Side-chain swaps in a minibinder against a DUF4142 protein

The target was a DUF4142 domain-containing protein from Flavobacteriales.

Target sequence: MKLMLSLLAAFVMFFQSSDLEALRDSYAVANQSKENAKNFIEIADKKTSSDPVISGYKAAAKVLEAKVSTEGKRKSLVKTGATSLESLIKSNPNNTELRLIRLSVQENVPKIVGYHKNLKEDKEFVLSNYSKQNAALKSYIKKFAAQSKTMTAAEKATLK

Starting minibinder sequence: SEELTEEEVPAVKKKAIKLAKKIMRRVAGPGSPDLIKVLAVDEDDESALDKVENILFDYAFKGKGLTEEDQDEMAEIMKMVKRVKAAQ

Structure prediction before any mutation:
Amino acid sequence: MKLMLSLLAAFVMFFQSSDLEALRDSYAVANQSKENAKNFIEIADKKTSSDPVISGYKAAAKVLEAKVSTEGKRKSLVKTGATSLESLIKSNPNNTELRLIRLSVQENVPKIVGYHKNLKEDKEFVLSNYSKQNAALKSYIKKFAAQSKTMTAAEKATLK
Amino acid sequence: SEELTEEEVPAVKKKAIKLAKKIMRRVAGPGSPDLIKVLAVDEDDESALDKVENILFDYAFKGKGLTEEDQDEMAEIMKMVKRVKAAQ
Repeated sequence: MKLMLSLLAAFVMFFQSSDLEALRDSYAVANQSKENAKNFIEIADKKTSSDPVISGYKAAAKVLEAKVSTEGKRKSLVKTGATSLESLIKSNPNNTELRLIRLSVQENVPKIVGYHKNLKEDKEFVLSNYSKQNAALKSYIKKFAAQSKTMTAAEKATLK
Repeated sequence: SEELTEEEVPAVKKKAIKLAKKIMRRVAGPGSPDLIKVLAVDEDDESALDKVENILFDYAFKGKGLTEEDQDEMAEIMKMVKRVKAAQ
């Protein structure tokens, strides 16, 4: 019984790590084209985890749906995704990857959306907590930084 | 701090719609469906602000060569729309 519960926990952790890798890889390029956006949205839609970070990518996917949607749906899609992301961060305020997701979402929505108030705050949180993250997340933060509009060149250089 | 008085609401609503029509004339070409839609908005229509909001929002997501200044102006108009809607 104890061995089977330990094997189940390891199995679940392996699948969550796999899901995060797929989400990070697809989201890293999602804002570059509508085709890449659709690919990320499809990957995120298939995830059924209670992990707050996976939920954060699903919220980001909801916002990104506005980019590929028809007229009349964009405002509600952005509101739904942003609201979900704010709730996740309120419940998990010290989660560095959730702050990174919000930073990316806010960097990439049009100004008219009015969802840009956390750019500096989230950037500073990610930079100051970078050294504490595991290797996979550090690698992903560096990929984000290469494309970031908010991070300065000096700040990007600190991510070794 | 961003609250509008009942006396201010009609004037700010009218200004928001006027500014929305003005920016769309500048950023959209003649005969554009988006320009036609916004110019057709009647400021006395109860749904006027919802129509303006949706037209500007959709146009911004199209990303058709909007300058930084144009995006800033659209964002300011949206703030006015939100203030009026909050006061109603």

All structures and changes in binding described here were predicted by computer, and none was measured.

The first mutant was Met74Arg, in helix 4 of the binder, where methionine only grazed the target's Ile112. It was predicted to bind far worse than the starting design, which remained the current lead. The mutant could not be placed reliably on the target, so there were no new contacts to read. A long, charged side chain may have been unwelcome beside the nonpolar isoleucine, or may have disturbed the binder's own packing.

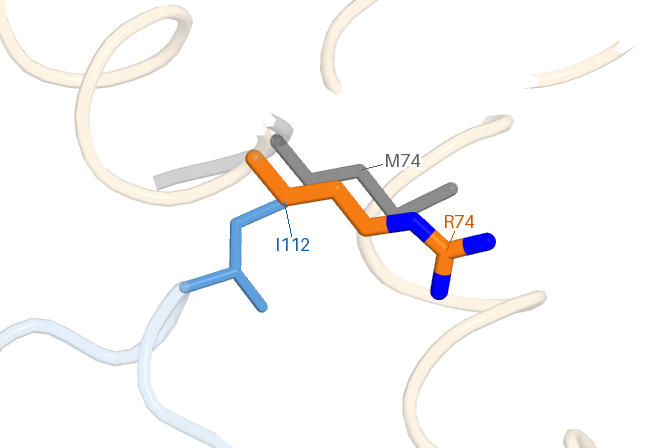
Met74Arg beside target Ile112, with the old side chain in gray, the new one in orange and the target in blue. Only one of the repeated predictions is pictured each time, with dashes for its possible hydrogen bonds; only those that persist from model to model count as bonds in the text.

Glu53Ser shortened a helix 3 glutamate that lay against target Lys75 and formed a salt bridge with it. Predicted binding hardly moved, and the swap was not kept. Serine made a hydrogen bond to the same lysine, which may have stood in for the ion pair. Elsewhere, binder Phe57 reached target Ile112 and binder Phe61 reached target Lys67, while binder Asp72 stopped resting against target Lys111.

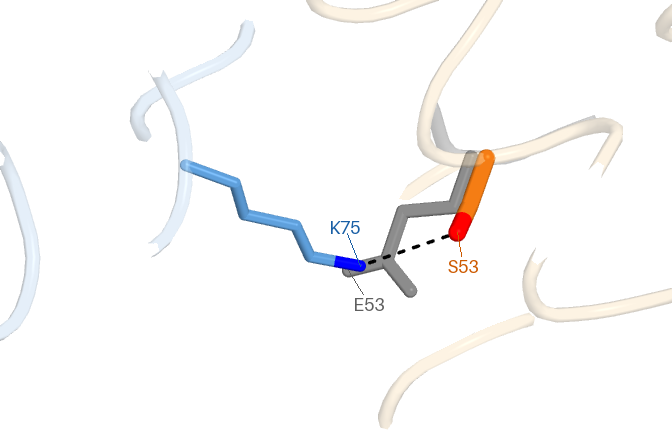
Glu53Ser shown with target Lys75.

Phe61Ser removed a helix 3 ring that nestled among the target's Ala66, Arg74, Val78, Pro110 and Val113. The swap was predicted to impair binding severely and was dropped. No dependable bound arrangement emerged. The ring probably filled a largely nonpolar pocket that a small, polar serine would leave empty.

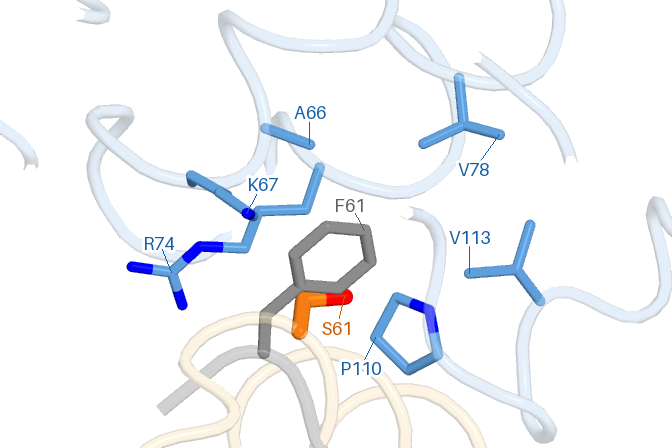
Phe61Ser among target Ala66, Lys67, Arg74, Val78, Pro110 and Val113.

Asp58Tyr, also in helix 3, replaced an aspartate that formed a salt bridge with target Arg74 while pressing against the like-charged target Glu71. This mutant was predicted to bind worse, so the current lead stood. Tyrosine leaned on Arg74 without pairing with its charge, and binder Phe61 traded its contact with that arginine for one with target Lys67. Losing the salt bridge apparently outweighed any relief from repulsion.

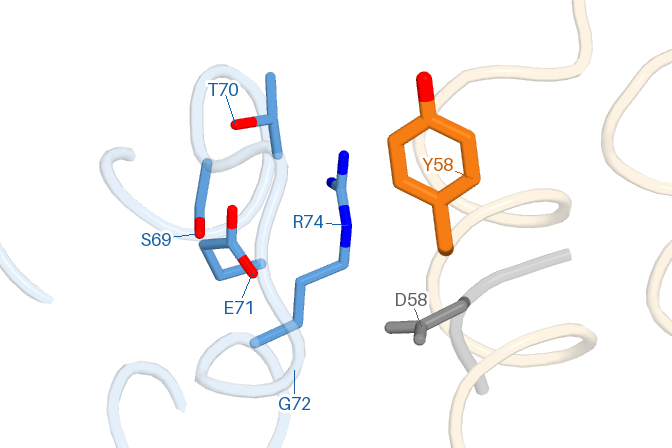
Asp58Tyr with target Glu71, Arg74 and nearby residues.

In helix 2, Lys37Tyr replaced a lysine that formed a salt bridge with Glu71, in a loop of the target. The mutant was predicted to bind about as well as the current lead and was set aside. Tyrosine found no lasting partner on the target, suggesting that the bridge had been worth little. Ion pairs open to water often contribute only modestly, because water already stabilizes the separate charges.

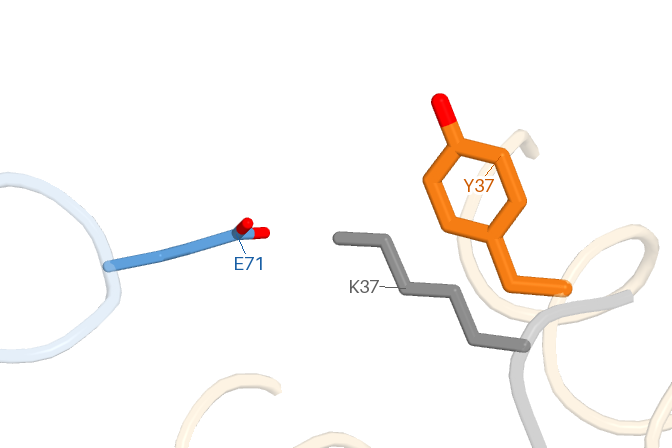
Lys37Tyr shown with target Glu71.

Asp34Tyr changed a helix 2 residue that had no consistent contact with the target. Predicted binding was essentially unchanged, and the aspartate stayed. Tyrosine did not engage the target either. Around target Arg74, binder Asp58 gained a hydrogen bond involving the backbone, and binder Lys62 came into contact, bringing a like charge close. These shifts had no evident net benefit.

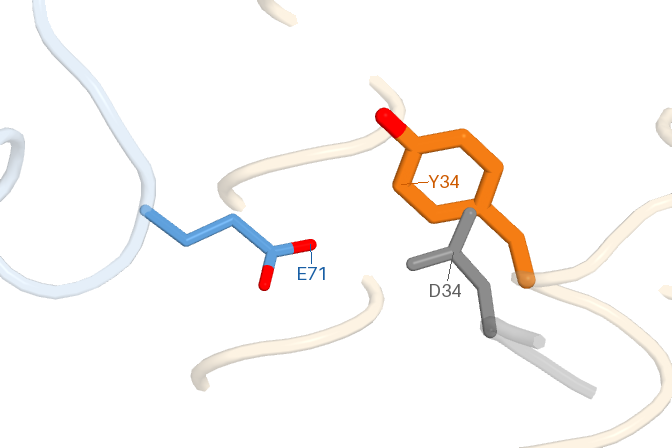
Asp34Tyr shown with target Glu71.

Phe61Asp put an acid in place of the ring that touched target Ala66, Arg74, Val78, Pro110 and Val113. It was predicted to bind far worse and was rejected. As with serine, the binder had no trustworthy placement. Aspartate could in principle have paired with the arginine, but the two mutants together suggested that this pocket needed nonpolar bulk.

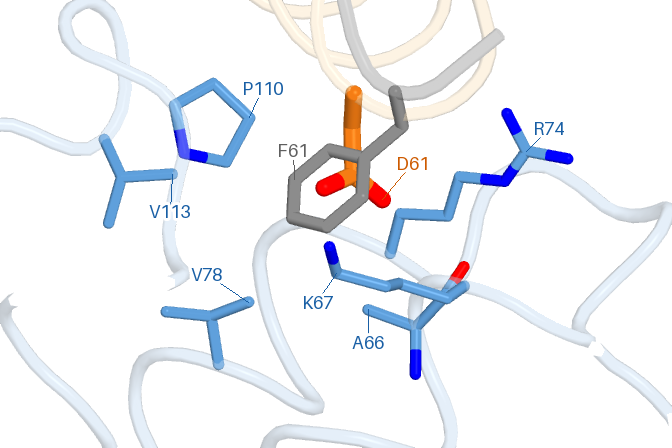
Phe61Asp among target Ala66, Lys67, Arg74, Val78, Pro110 and Val113.

Ala40Lys added length and charge at a helix 2 position that made no stable contact with the target. The swap was predicted to leave binding much as it was, and the starting design remained the current lead. Lysine was apparently too far from the target to matter. Binder Asp72 again eased away from target Lys111, though their salt bridge survived.

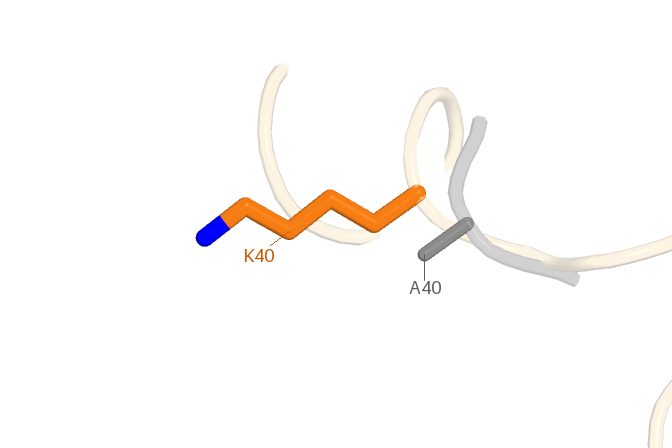
Ala40Lys, with no target residue near enough to be drawn.

Met78Gln exchanged a helix 4 methionine, which rested on target Ile112, for a polar side chain of similar length. This mutant was predicted to bind far better and became the current lead. Glutamine still lay against Ile112, and binder Phe57 now touched that residue too. These contacts did not explain so large a gain, since the same Phe57 contact had appeared with Glu53Ser to no net effect. One possibility was that an amide suited a partly exposed position better than methionine did.

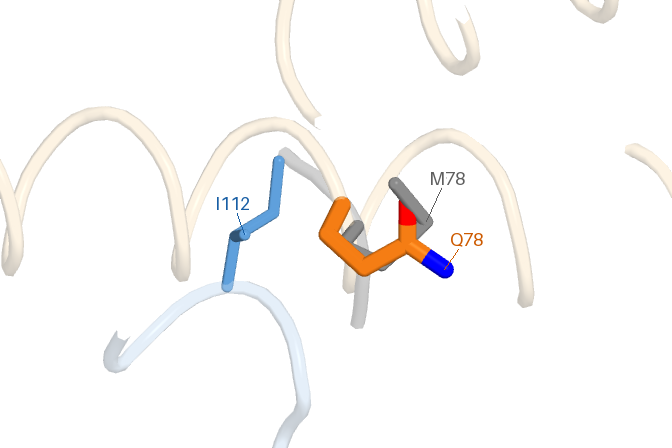
Met78Gln beside target Ile112.

With Gln78 carried forward, Asp72Asn neutralized a helix 4 aspartate that formed a salt bridge with target Lys111. No appreciable change in binding was predicted, and the swap was not adopted. Asparagine made a hydrogen bond to the lysine instead. A neutral polar partner seemed sufficient, perhaps because binder Glu68 still offered that lysine a negative charge.

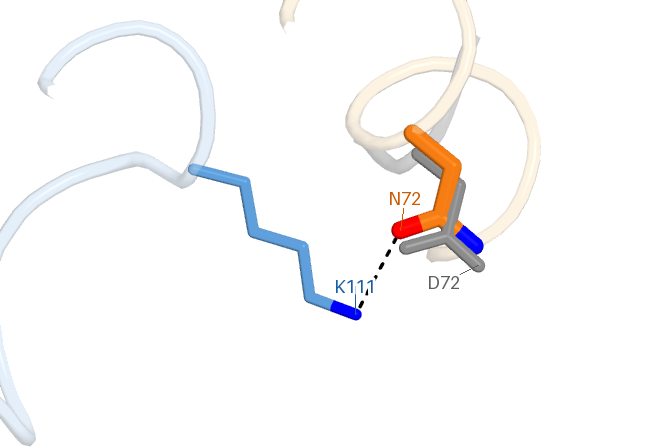
Asp72Asn shown with target Lys111.

Lys82Asp reversed the charge of a helix 4 residue that had no regular partner on the target. It was predicted to improve binding, and the current lead now carried Met78Gln+Lys82Asp. The aspartate formed a new salt bridge with target Lys75. Since that lysine also lay near binder Lys85, replacing a positive charge with a negative one probably made this stretch of helix a better electrostatic match.

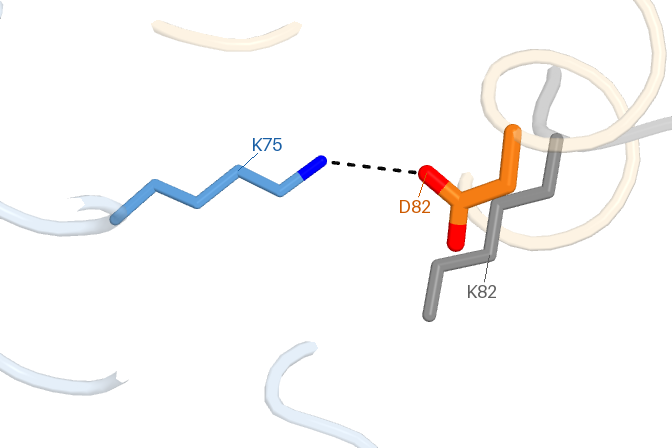
Lys82Asp shown with target Lys75.

Phe57Arg replaced a helix 3 ring that, in the current lead, lay across target Lys75, Ile112 and Val113. The mutant was predicted to bind worse and was discarded. Arginine still touched Lys75 and Ile112 but lost Val113. Binder Leu56 settled against Ile112, while binder Glu53 fitted less closely against Lys75. A likely cause was the positive charge placed directly beside a target lysine.

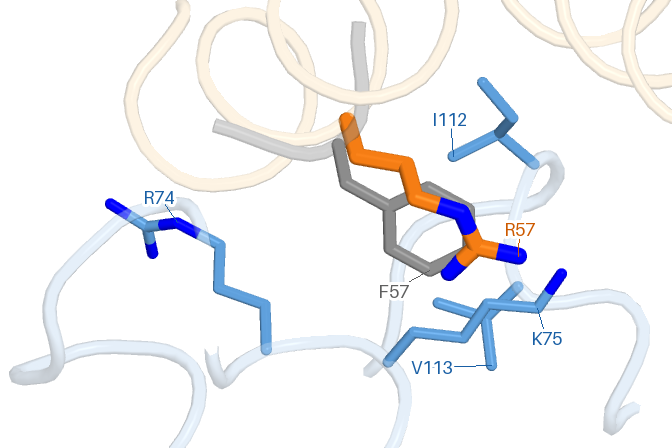
Phe57Arg with target Arg74, Lys75, Ile112 and Val113.

Gln78Met restored methionine where glutamine touched target Ile112, this time with binder Asp82 present. The swap was predicted to impair binding sharply, so glutamine stayed. Methionine also touched Ile112, but binder Gln71 lost its hydrogen bond to the backbone of target Lys111. The preference for glutamine thus held in both backgrounds, although this small change in contacts was a thin explanation for it.

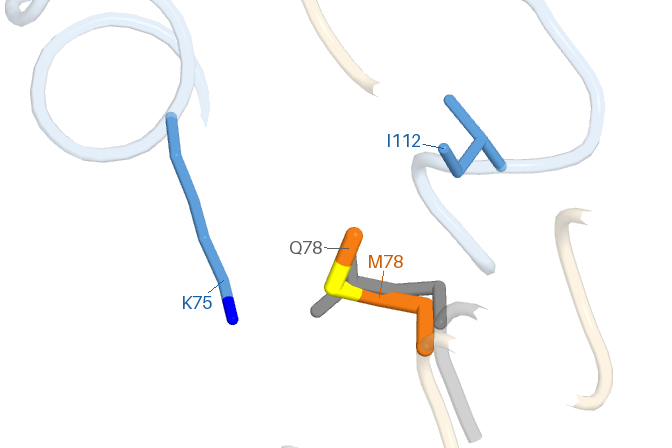
Gln78Met with target Lys75 and Ile112.

Lys37His returned to the helix 2 lysine that paired with target Glu71. Predicted binding stayed about level, and the current lead was retained. Histidine, like tyrosine before it, made no persistent contact with the target, which strengthened the inference that this salt bridge was dispensable.

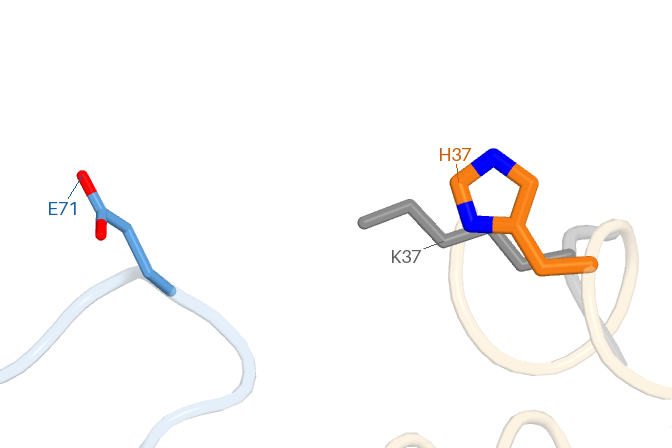
Lys37His shown with target Glu71.

Asp58Gln substituted a neutral amide for the helix 3 acid that paired with target Arg74. The mutant was predicted to bind worse and was not kept. Glutamine lay against the arginine and hydrogen-bonded to it, while binder Phe61 lost its own contact with that residue. Tyrosine had likewise cost both the salt bridge and the Phe61 contact, so the aspartate may have served both to balance the arginine's charge and to hold it against the ring.

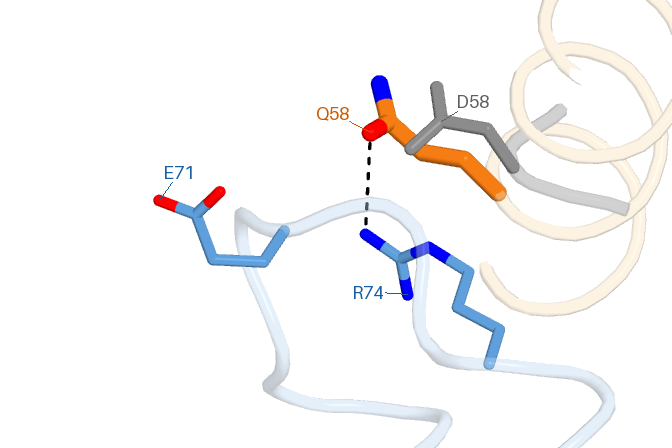
Asp58Gln with target Glu71 and Arg74.

Ala60Asn enlarged a helix 3 alanine that sat against Pro110, in a target loop. It was predicted neither to improve nor to impair binding noticeably, and alanine stayed. Asparagine touched both Pro110 and Ile112 of the target, while binder Met74 lost contact with Ile112 and binder Gln71 lost its hydrogen bond to the target backbone at Lys111. Gains and losses may have cancelled. The result also made that hydrogen bond an unlikely sole cause of the Gln78Met penalty.

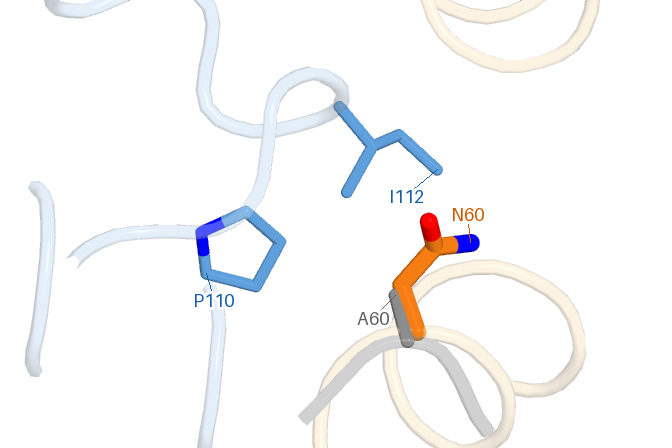
Ala60Asn with target Pro110 and Ile112.

Phe57Thr put a small, uncharged side chain in place of the ring spanning target Lys75, Ile112 and Val113. The mutant was predicted to bind much like the current lead and did not replace it. Threonine touched only Lys75, but binder Leu56 moved onto Ile112, and binder Lys85 no longer sat near the like charge of Lys75. The ring therefore seemed replaceable, and the earlier penalty for arginine more plausibly came from its charge or length than from losing Val113.

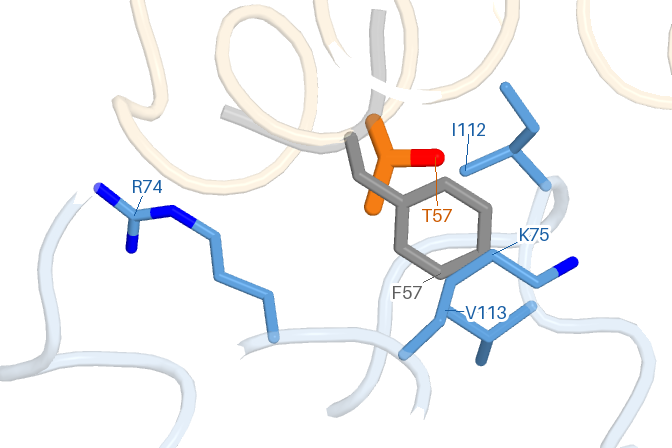
Phe57Thr with target Arg74, Lys75, Ile112 and Val113.

Leu56Met altered a helix 3 leucine that only brushed target Ile112. The predicted effect on binding was negligible, and the swap was left out. The longer methionine made fuller contact with Ile112, while binder Lys37 lost its salt bridge to target Glu71 and binder Gln71 lost its hydrogen bond to the backbone of target Lys111. The added nonpolar contact either mattered little or was offset by these losses.

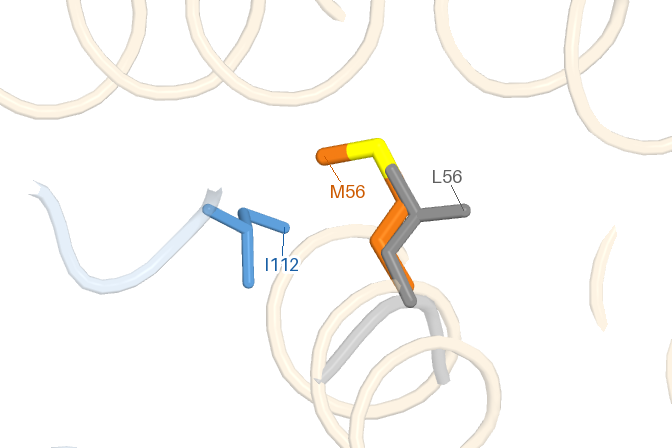
Leu56Met beside target Ile112.

The best design of the series was Met78Gln+Lys82Asp. It was predicted to bind far better than the starting design, and its interface was modelled with confidence.

Final sequence: SEELTEEEVPAVKKKAIKLAKKIMRRVAGPGSPDLIKVLAVDEDDESALDKVENILFDYAFKGKGLTEEDQDEMAEIQKMVDRVKAAQ

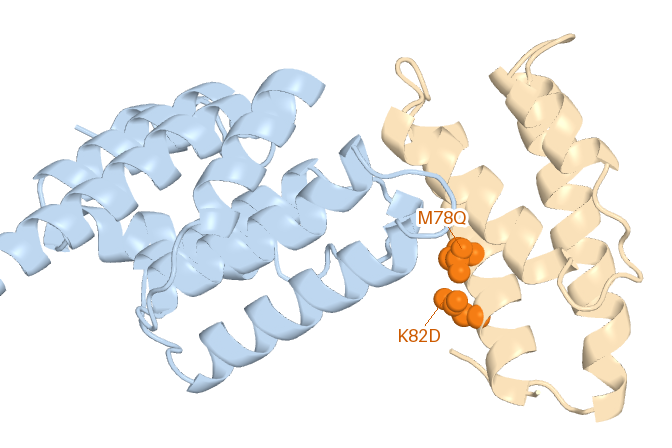
The whole final complex, with the target in pale blue, the binder in pale orange and the side chains from Met78Gln+Lys82Asp as orange spheres.

Overall, the predictions favored a binder that met this target through helices 3 and 4. On helix 3 they favored a large nonpolar ring at position 61, seated among target Ala66, Lys67, Arg74, Val78, Pro110 and Val113, and an acid at position 58 to pair with target Arg74. On helix 4 they strongly favored glutamine over methionine at position 78 beside target Ile112, for reasons the contacts left unclear, and aspartate over lysine at position 82 opposite target Lys75.

The swaps to avoid, by these predictions, were small polar or acidic residues at binder position 61, neutral residues at 58, and arginine at 57 or especially at 74, where methionine was preferred despite its light initial contact. There was more freedom at binder positions 34, 37 and 40 in helix 2, and Ser53, Met56, Thr57, Asn60 and Asn72 were each tolerated as single swaps. This surface of the target combined nonpolar residues with positive charges, and the predictions favored matching it with a filled pocket and well-placed acids.